Researcher: The target is a bifunctional deaminase-reductase domain-containing protein from Halobacteria: MSDLILYIAASVDGFIATPDGGVEWLDEFQQESGGANSDDGGYDEFFASVDCLVMGSRTYEQVLEFGAWPYEDRPTYVLTSRELPLADDAVSLVDEEPGELVADLRANHDRIWLVGGGALARSMLRANCVDELRLHLVPVMLGSGISLFGTDEPRRDLELLETTTRGGGLVELRYRIESATGR

The starting antibody Fv is: VH: QVQLVQSGAEVKKPGSSVKVSCKASGGTVPFYAFSWVRQAPGQGLEYLGEVIPFPNTANYNKKFKGRVTITADKSTSTAYMELSSLRSEDTAVYYCARGNPEEKYLYGGYAYWGQGTMVTVSS VL: DVVMTQSPLSLPVTLGQPASISCRSSQSKNEEFLGLFLNWFQQRPGQSPRRLIYKGSNRASGVPDRFSGSGSGTDFTLKISRVEAEDVGVYYCMQSLEKPPTFGQGTKLEIK

The two are predicted to dock like this:
Amino acid sequence: MSDLILYIAASVDGFIATPDGGVEWLDEFQQESGGANSDDGGYDEFFASVDCLVMGSRTYEQVLEFGAWPYEDRPTYVLTSRELPLADDAVSLVDEEPGELVADLRANHDRIWLVGGGALARSMLRANCVDELRLHLVPVMLGSGISLFGTDEPRRDLELLETTTRGGGLVELRYRIESATGR
Amino acid sequence: QVQLVQSGAEVKKPGSSVKVSCKASGGTVPFYAFSWVRQAPGQGLEYLGEVIPFPNTANYNKKFKGRVTITADKSTSTAYMELSSLRSEDTAVYYCARGNPEEKYLYGGYAYWGQGTMVTVSS
Amino acid sequence: DVVMTQSPLSLPVTLGQPASISCRSSQSKNEEFLGLFLNWFQQRPGQSPRRLIYKGSNRASGVPDRFSGSGSGTDFTLKISRVEAEDVGVYYCMQSLEKPPTFGQGTKLEIK
């Protein structure tokens, strides 16, 4: 069975980045909780299970700012119509509808990580492509920023799979996502 | 400002290993790479590899595949480079380098450099 | 591996005069992005490298405005408008677009 998994961090008030796309608040959280309460949030286990990655162009550009490619040899598909530099041999730029890309990837991959950002995550949710939400709530309210979830979206019911408290006040929520019930 | 302080000089015998540390202070973040570069006496600069402390991913120059291991400890903001099976040709100054978090564009690391660690391999 | 070729390799300059160092990449694809990953470093005698220019033309913090970088495609230039005694050292270009990152051979700047 092939799953598209939205594995992402957000502020308690639902933002994945500051208005200009910055993630300094994640950096600050990592710094404050590094020593005695250091925890990767289950990242190593999750990444080991992932067959490929899908991300939007803005998220990809942010990864490029890291100075090195963080995702090893995992095939990575960047949804964009723009020409962008290829950070690694594993990166492919694709210009497809979200549902079409996911259908192609499900044929060859069991666990697909939807990295983000907000626009792509919302688009995949609207297309009923996302099977699991693995949300890491960072104990901060940003007040403004790039939202993970949109407004005026169809209602979706979630099935709780697991909840885990992590070091530093981080809470991991895992949900199965049911199809939109709007008619 | 970011400051990078490396461990002291080492004298090693052929066939042994060396582990050099690089401690970052002053505004460091776990998402940015520590890069390692060496310079043999009278020679140019040569990339060895890098590590991103979170998610703890390392990349290596294929020239050194199997001999170099680069790790990081995000709790102490310290990176380590270990070179094994040392040869006399590995005699060099080893530098660590890092990016500047305030530079939010596609240019990678190398904004800040450590003082260098001289590694001498001789019998 | 991408080869970065610097010219000249030795550059004697009279104090107060301009200096120019060129750097050419062997890269044949994605060259339109190379400038975003093109850096210049200065290494004074006995010191660690110091970044002068990033993104092809951006001066690093604390670098005097007599240093400038320019170029596009695979050809890049570092210019010093007025050479001072403290500018003695070896200058390197570096690309980090293709793995592994690679440095030029270095250009040794000396005062005549």

Modeller: All structures and binding effects here are computed predictions, not measurements.

Researcher: The first round is H:F31I, with H: and L: marking the sequentially numbered heavy and light chains, and target residues left unprefixed. In CDR-H1, H:Phe31 rests against Leu26, Asp27 and Phe66. What does isoleucine do there?

Modeller: It ranks lower, so the starting sequence remains the working design. No reliable pose emerges, but a shorter, branched side chain may cover this patch less well than the ring.

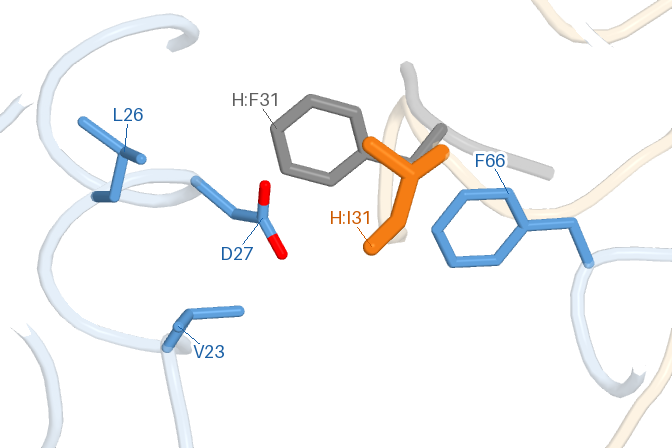
H:F31I, with the old side chain gray, the new one orange, and target residues Val23, Leu26, Asp27 and Phe66 blue. In every panel, a dashed line is a polar contact in that particular model; the text follows the consensus of the predictions, so the two can differ.

Researcher: In the same loop, H:Val29 only grazes Asp27 and Gln31. How does H:V29S fare?

Modeller: It is predicted to improve binding and is kept. Serine sits against Asp27 and hydrogen-bonds to it, while framework H:Lys74 gains a hydrogen bond to Gln30. A small hydroxyl-bearing residue probably suits the acidic neighbor better than valine.

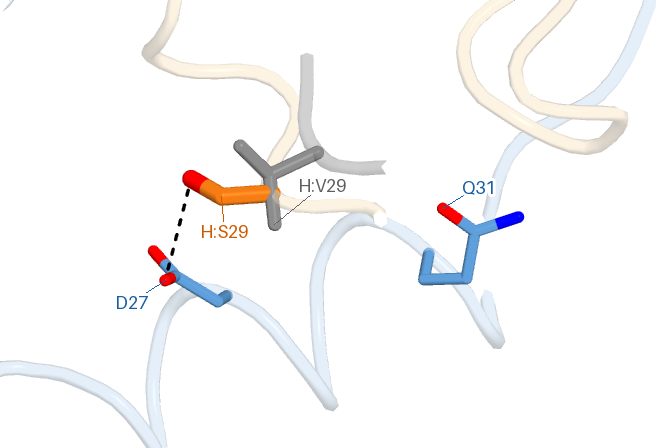
H:V29S beside target Asp27 and Gln31.

Researcher: What about H:P55F in CDR-H2, where the proline lies against Tyr43 and Pro70?

Modeller: The calculation favors it, and it joins the working design. Phenylalanine keeps both partners and adds Phe66 and Tyr71. H:Ile52 also reaches Phe66, though H:Phe31 loses Leu26 and the H:Lys74 bond to Gln30 disappears. The larger ring seems to fill out an aromatic cluster.

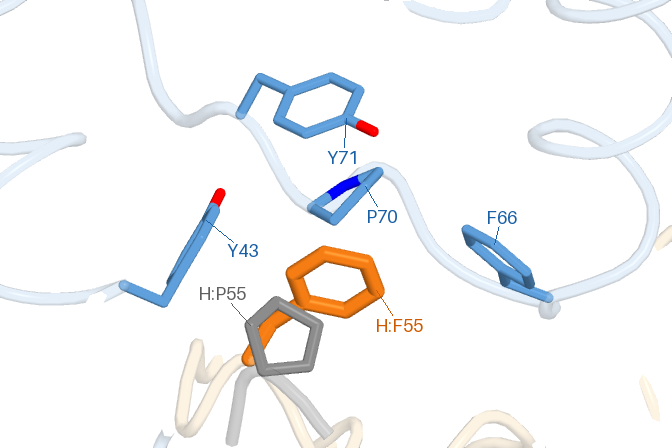
H:P55F among target Tyr43, Phe66, Pro70 and Tyr71.

Researcher: H:Ile52, also in CDR-H2, now touches Phe66, Ala68 and Pro70. What happens with H:I52E?

Modeller: That variant is predicted to bind far worse, so isoleucine stays. There is no dependable pose to inspect, but burying a carboxylate against three nonpolar residues is likely to be costly.

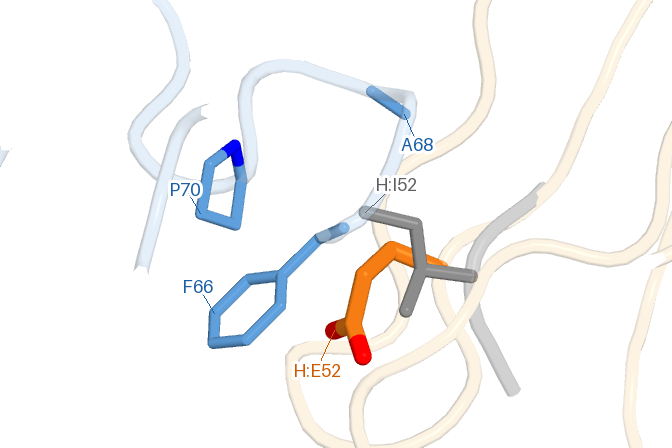
H:I52E with target Phe66, Ala68 and Pro70.

Researcher: Further along that loop, H:Asn59 lightly brushes Ala68 and Trp69. And H:N59P?

Modeller: It ranks about the same and is not adopted. Proline makes no lasting target contact, and the salt bridge from L:Lys99 to Asp88 is lost. Neither that bridge nor the asparagine appears to contribute much.

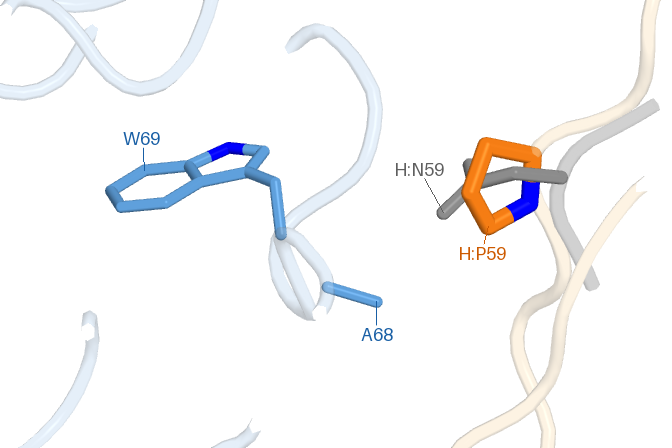
H:N59P near target Ala68 and Trp69.

Researcher: H:A33W changes a CDR-H1 alanine that lies against Gly67 and shares a backbone-to-backbone hydrogen bond with Phe66. How does it rank?

Modeller: Far lower, so alanine is retained. The complex cannot be placed with confidence. With the two backbones so close, there is probably no room for an indole ring.

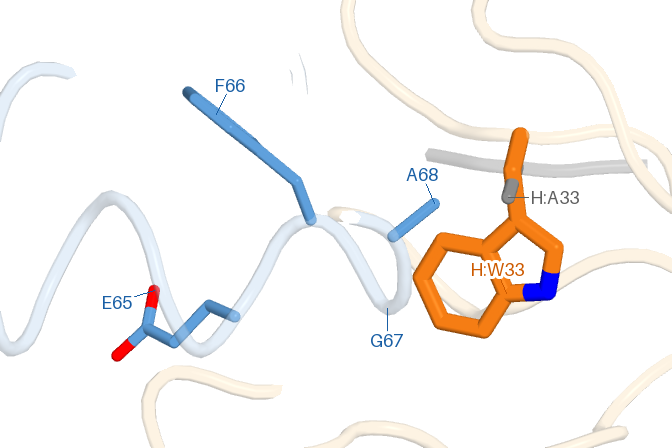
H:A33W alongside target Glu65, Phe66, Gly67 and Ala68.

Researcher: In CDR-L3, L:Lys99 has its salt bridge to Asp88. What does L:K99R do?

Modeller: Predicted binding is essentially unchanged, and lysine stays. Arginine keeps the charge but loses the bridge, merely skimming Gly67. This again suggests that the ion pair is dispensable.

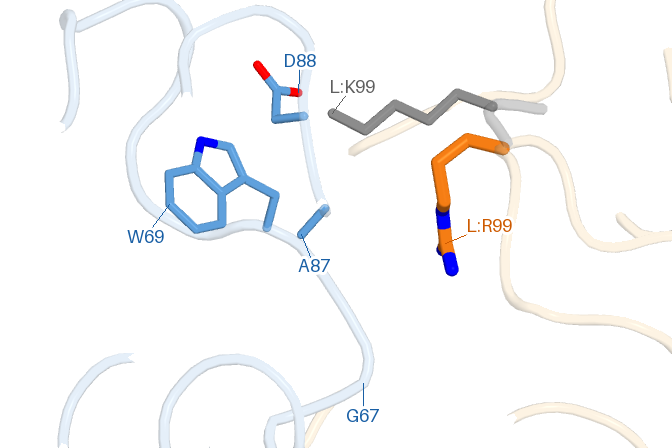
L:K99R with target Gly67, Trp69, Ala87 and Asp88.

Researcher: The next swap is H:T57I, at a CDR-H2 threonine in faint contact with Pro70 and Glu72. What is the result?

Modeller: It is disfavored by the calculation and dropped. Isoleucine presses against Glu72, and trading a hydroxyl for hydrocarbon beside that carboxylate may hinder its solvation.

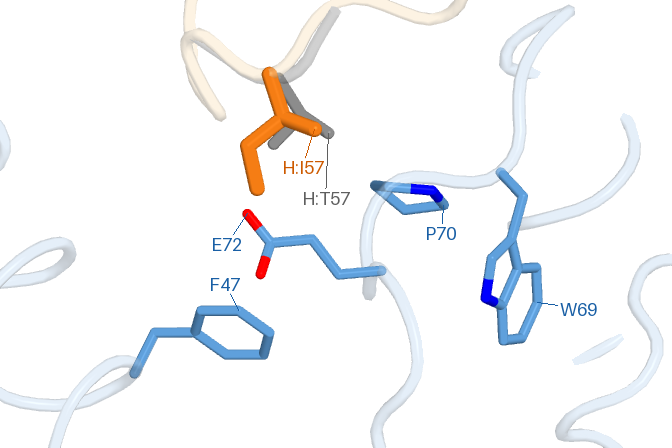
H:T57I near target Phe47, Trp69, Pro70 and Glu72.

Researcher: Back at H:Phe55, which meets Tyr43, Phe66, Pro70 and Tyr71, what comes of H:F55L?

Modeller: It is predicted to impair binding severely, so phenylalanine remains. Leucine reaches only Tyr43 and Pro70, just as proline does. Hydrophobicity alone seems insufficient without the ring's reach to Phe66 and Tyr71.

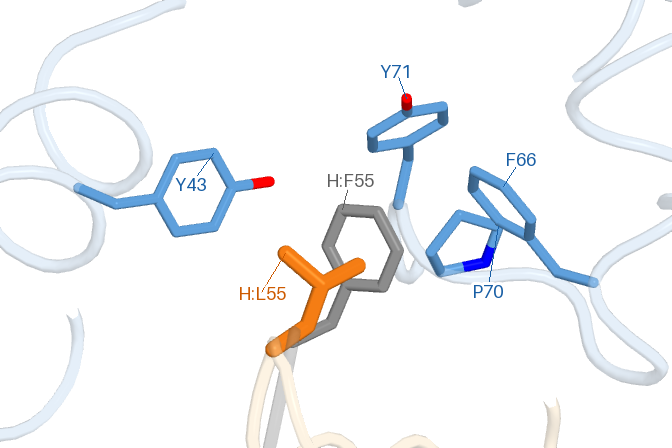
H:F55L among target Tyr43, Phe66, Pro70 and Tyr71.

Researcher: This round pairs H:F31N with H:N59S. H:Phe31 currently contacts Asp27 and Phe66, while H:Asn59 grazes Ala68 and Trp69. How does the pair do?

Modeller: It ranks lower, and neither swap is kept. H:Asn31 hydrogen-bonds to Asp27 and still touches Phe66, while H:Ser59 just brushes Trp69. Losing the ring is a plausible cause, given H:F31I, but this round cannot separate the two swaps.

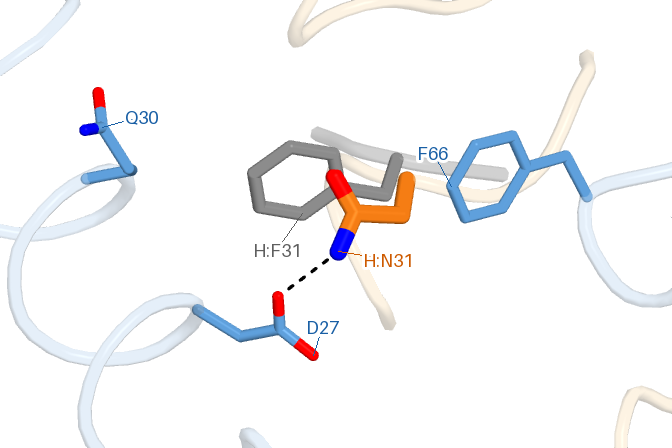
H:F31N beside target Asp27, Gln30 and Phe66.

Researcher: In the working design's current model, H:Ser29 has only slight contact with Asp27 and Gln31. What about H:S29Y?

Modeller: The ranking hardly moves, so serine stays. Tyrosine lies against Asp27, suggesting that there is room for a larger polar residue but no benefit from the bulk.

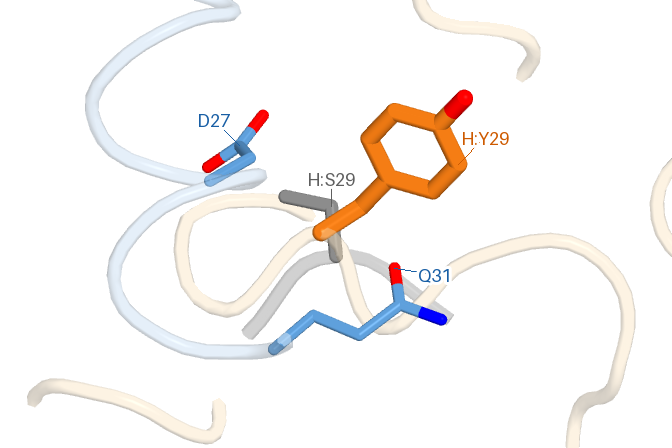
H:S29Y beside target Asp27 and Gln31.

Researcher: Over in CDR-L1, L:Asn30 is in marginal contact with Leu86. How does L:N30Q compare?

Modeller: It is predicted to bind better and is carried forward. Glutamine settles against Leu86 and hydrogen-bonds to its backbone, while H:Ser29 regains closer contact with Asp27. The extra methylene probably brings the amide within bonding distance.

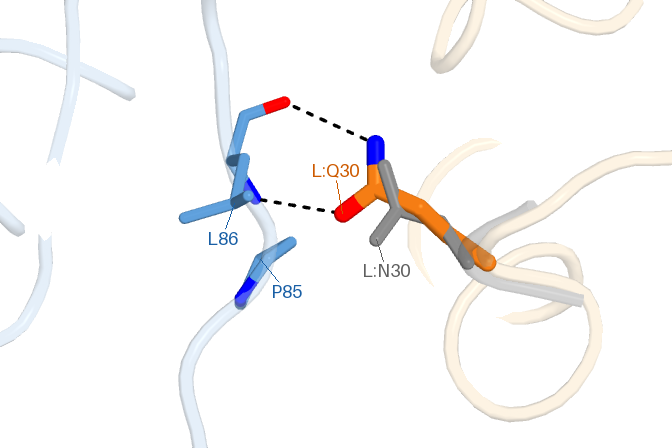
L:N30Q next to target Pro85 and Leu86.

Researcher: H:Thr28 in CDR-H1 makes a backbone hydrogen bond to Gln31. What follows from H:T28S?

Modeller: The calculation has no clear preference, and threonine is retained. The bond persists, and H:Tyr107 picks up contact with Ala68. A bond made through the backbone presumably has little need of threonine's methyl group.

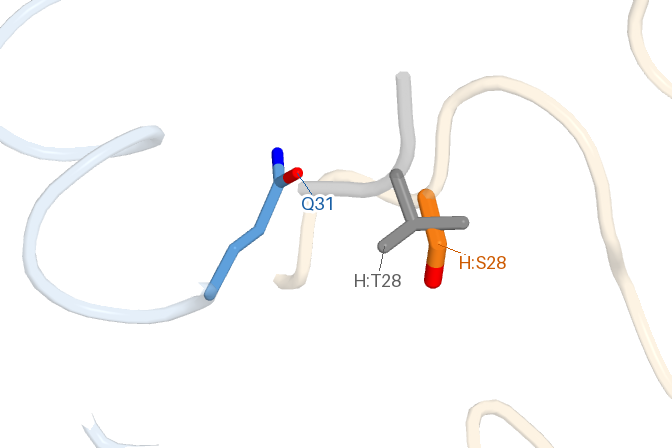
H:T28S with target Gln31.

Researcher: In CDR-H3, H:Tyr105 skims Glu65, and H:Leu106 rests on Glu61 and Leu64. What do H:Y105Q and H:L106S do together?

Modeller: The pair ranks higher, and both enter the working design. H:Gln105 makes a backbone hydrogen bond to Glu65, while H:Ser106 has no persistent target contact. Smaller, polar residues may let the loop sit more comfortably by this acidic helix, but neither swap can be credited alone.

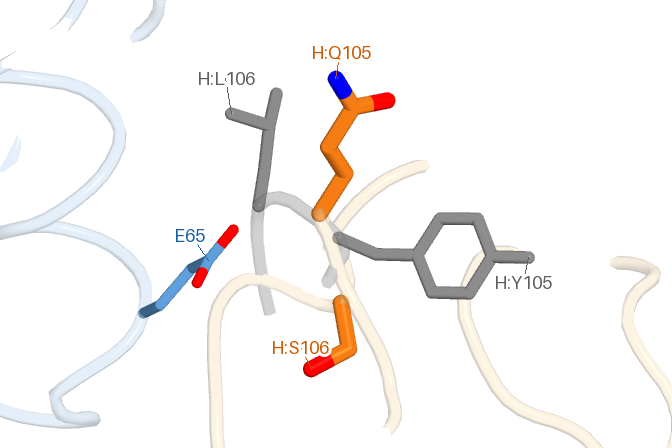
H:Y105Q and H:L106S near target Glu65, with the old binder laid onto the new pose.

Researcher: L:Gln30 lies against Leu86 and bonds to its backbone. How does L:Q30Y fare?

Modeller: It is strongly disfavored by the calculation, so glutamine stays. Tyrosine still touches Leu86 but loses the hydrogen bond. Taken with the asparagine result, this points to a need for an amide at the proper reach, and the ring's bulk may add a further cost.

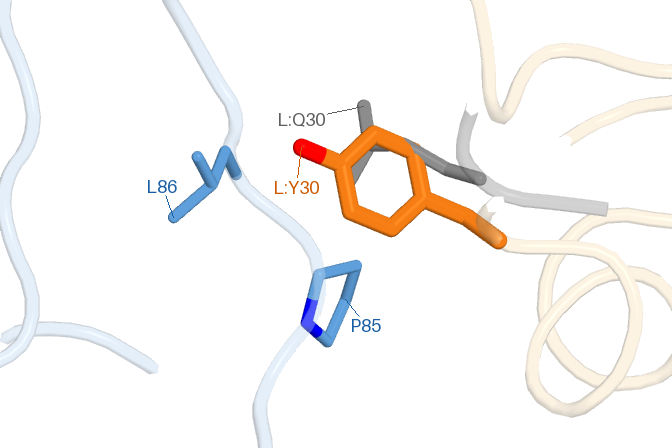
L:Q30Y next to target Pro85 and Leu86.

Researcher: Which design is best overall?

Modeller: The one carrying H:V29S, H:P55F, H:Y105Q, H:L106S and L:N30Q. It ranks far higher than the start, and its interface is predicted with confidence. Its sequence is: VH: QVQLVQSGAEVKKPGSSVKVSCKASGGTSPFYAFSWVRQAPGQGLEYLGEVIPFFNTANYNKKFKGRVTITADKSTSTAYMELSSLRSEDTAVYYCARGNPEEKQSYGGYAYWGQGTMVTVSS VL: DVVMTQSPLSLPVTLGQPASISCRSSQSKQEEFLGLFLNWFQQRPGQSPRRLIYKGSNRASGVPDRFSGSGSGTDFTLKISRVEAEDVGVYYCMQSLEKPPTFGQGTKLEIK

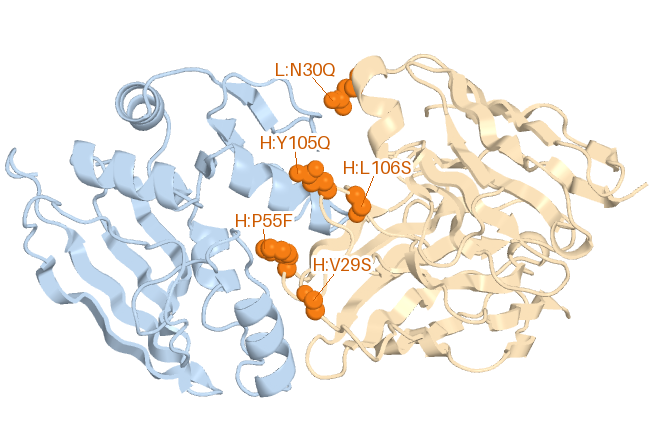
The whole final complex, with the target pale blue, the binder pale orange, and side chains that differ from the start as orange spheres.

Researcher: What does this target want from a binder?

Modeller: The predictions favor a close-fitting nonpolar core around Phe66. That means aromatic H:Phe55 spanning Tyr43, Phe66, Pro70 and Tyr71, a second ring at H:Phe31, hydrophobic H:Ile52, and small H:Ala33 where the backbones meet.

Around that core they favor neutral polar residues. In the final model, H:Ser29 bonds to Asp27, H:Thr57 to the Pro70 backbone and L:Gln30 to the Leu86 backbone, while H:Gln105 and H:Ser106 are favored as a pair near Glu65. L:Phe33 and L:Phe37 also cover Pro85, though no swap tests them. The single swaps at H:Thr28, H:Asn59 and L:Lys99 make little difference.

The predictions argue most strongly against a negative charge at H:52, bulk at H:33, leucine in place of the ring at H:55 and tyrosine at L:30. They also disfavor removing the ring at H:31 or placing isoleucine at H:57.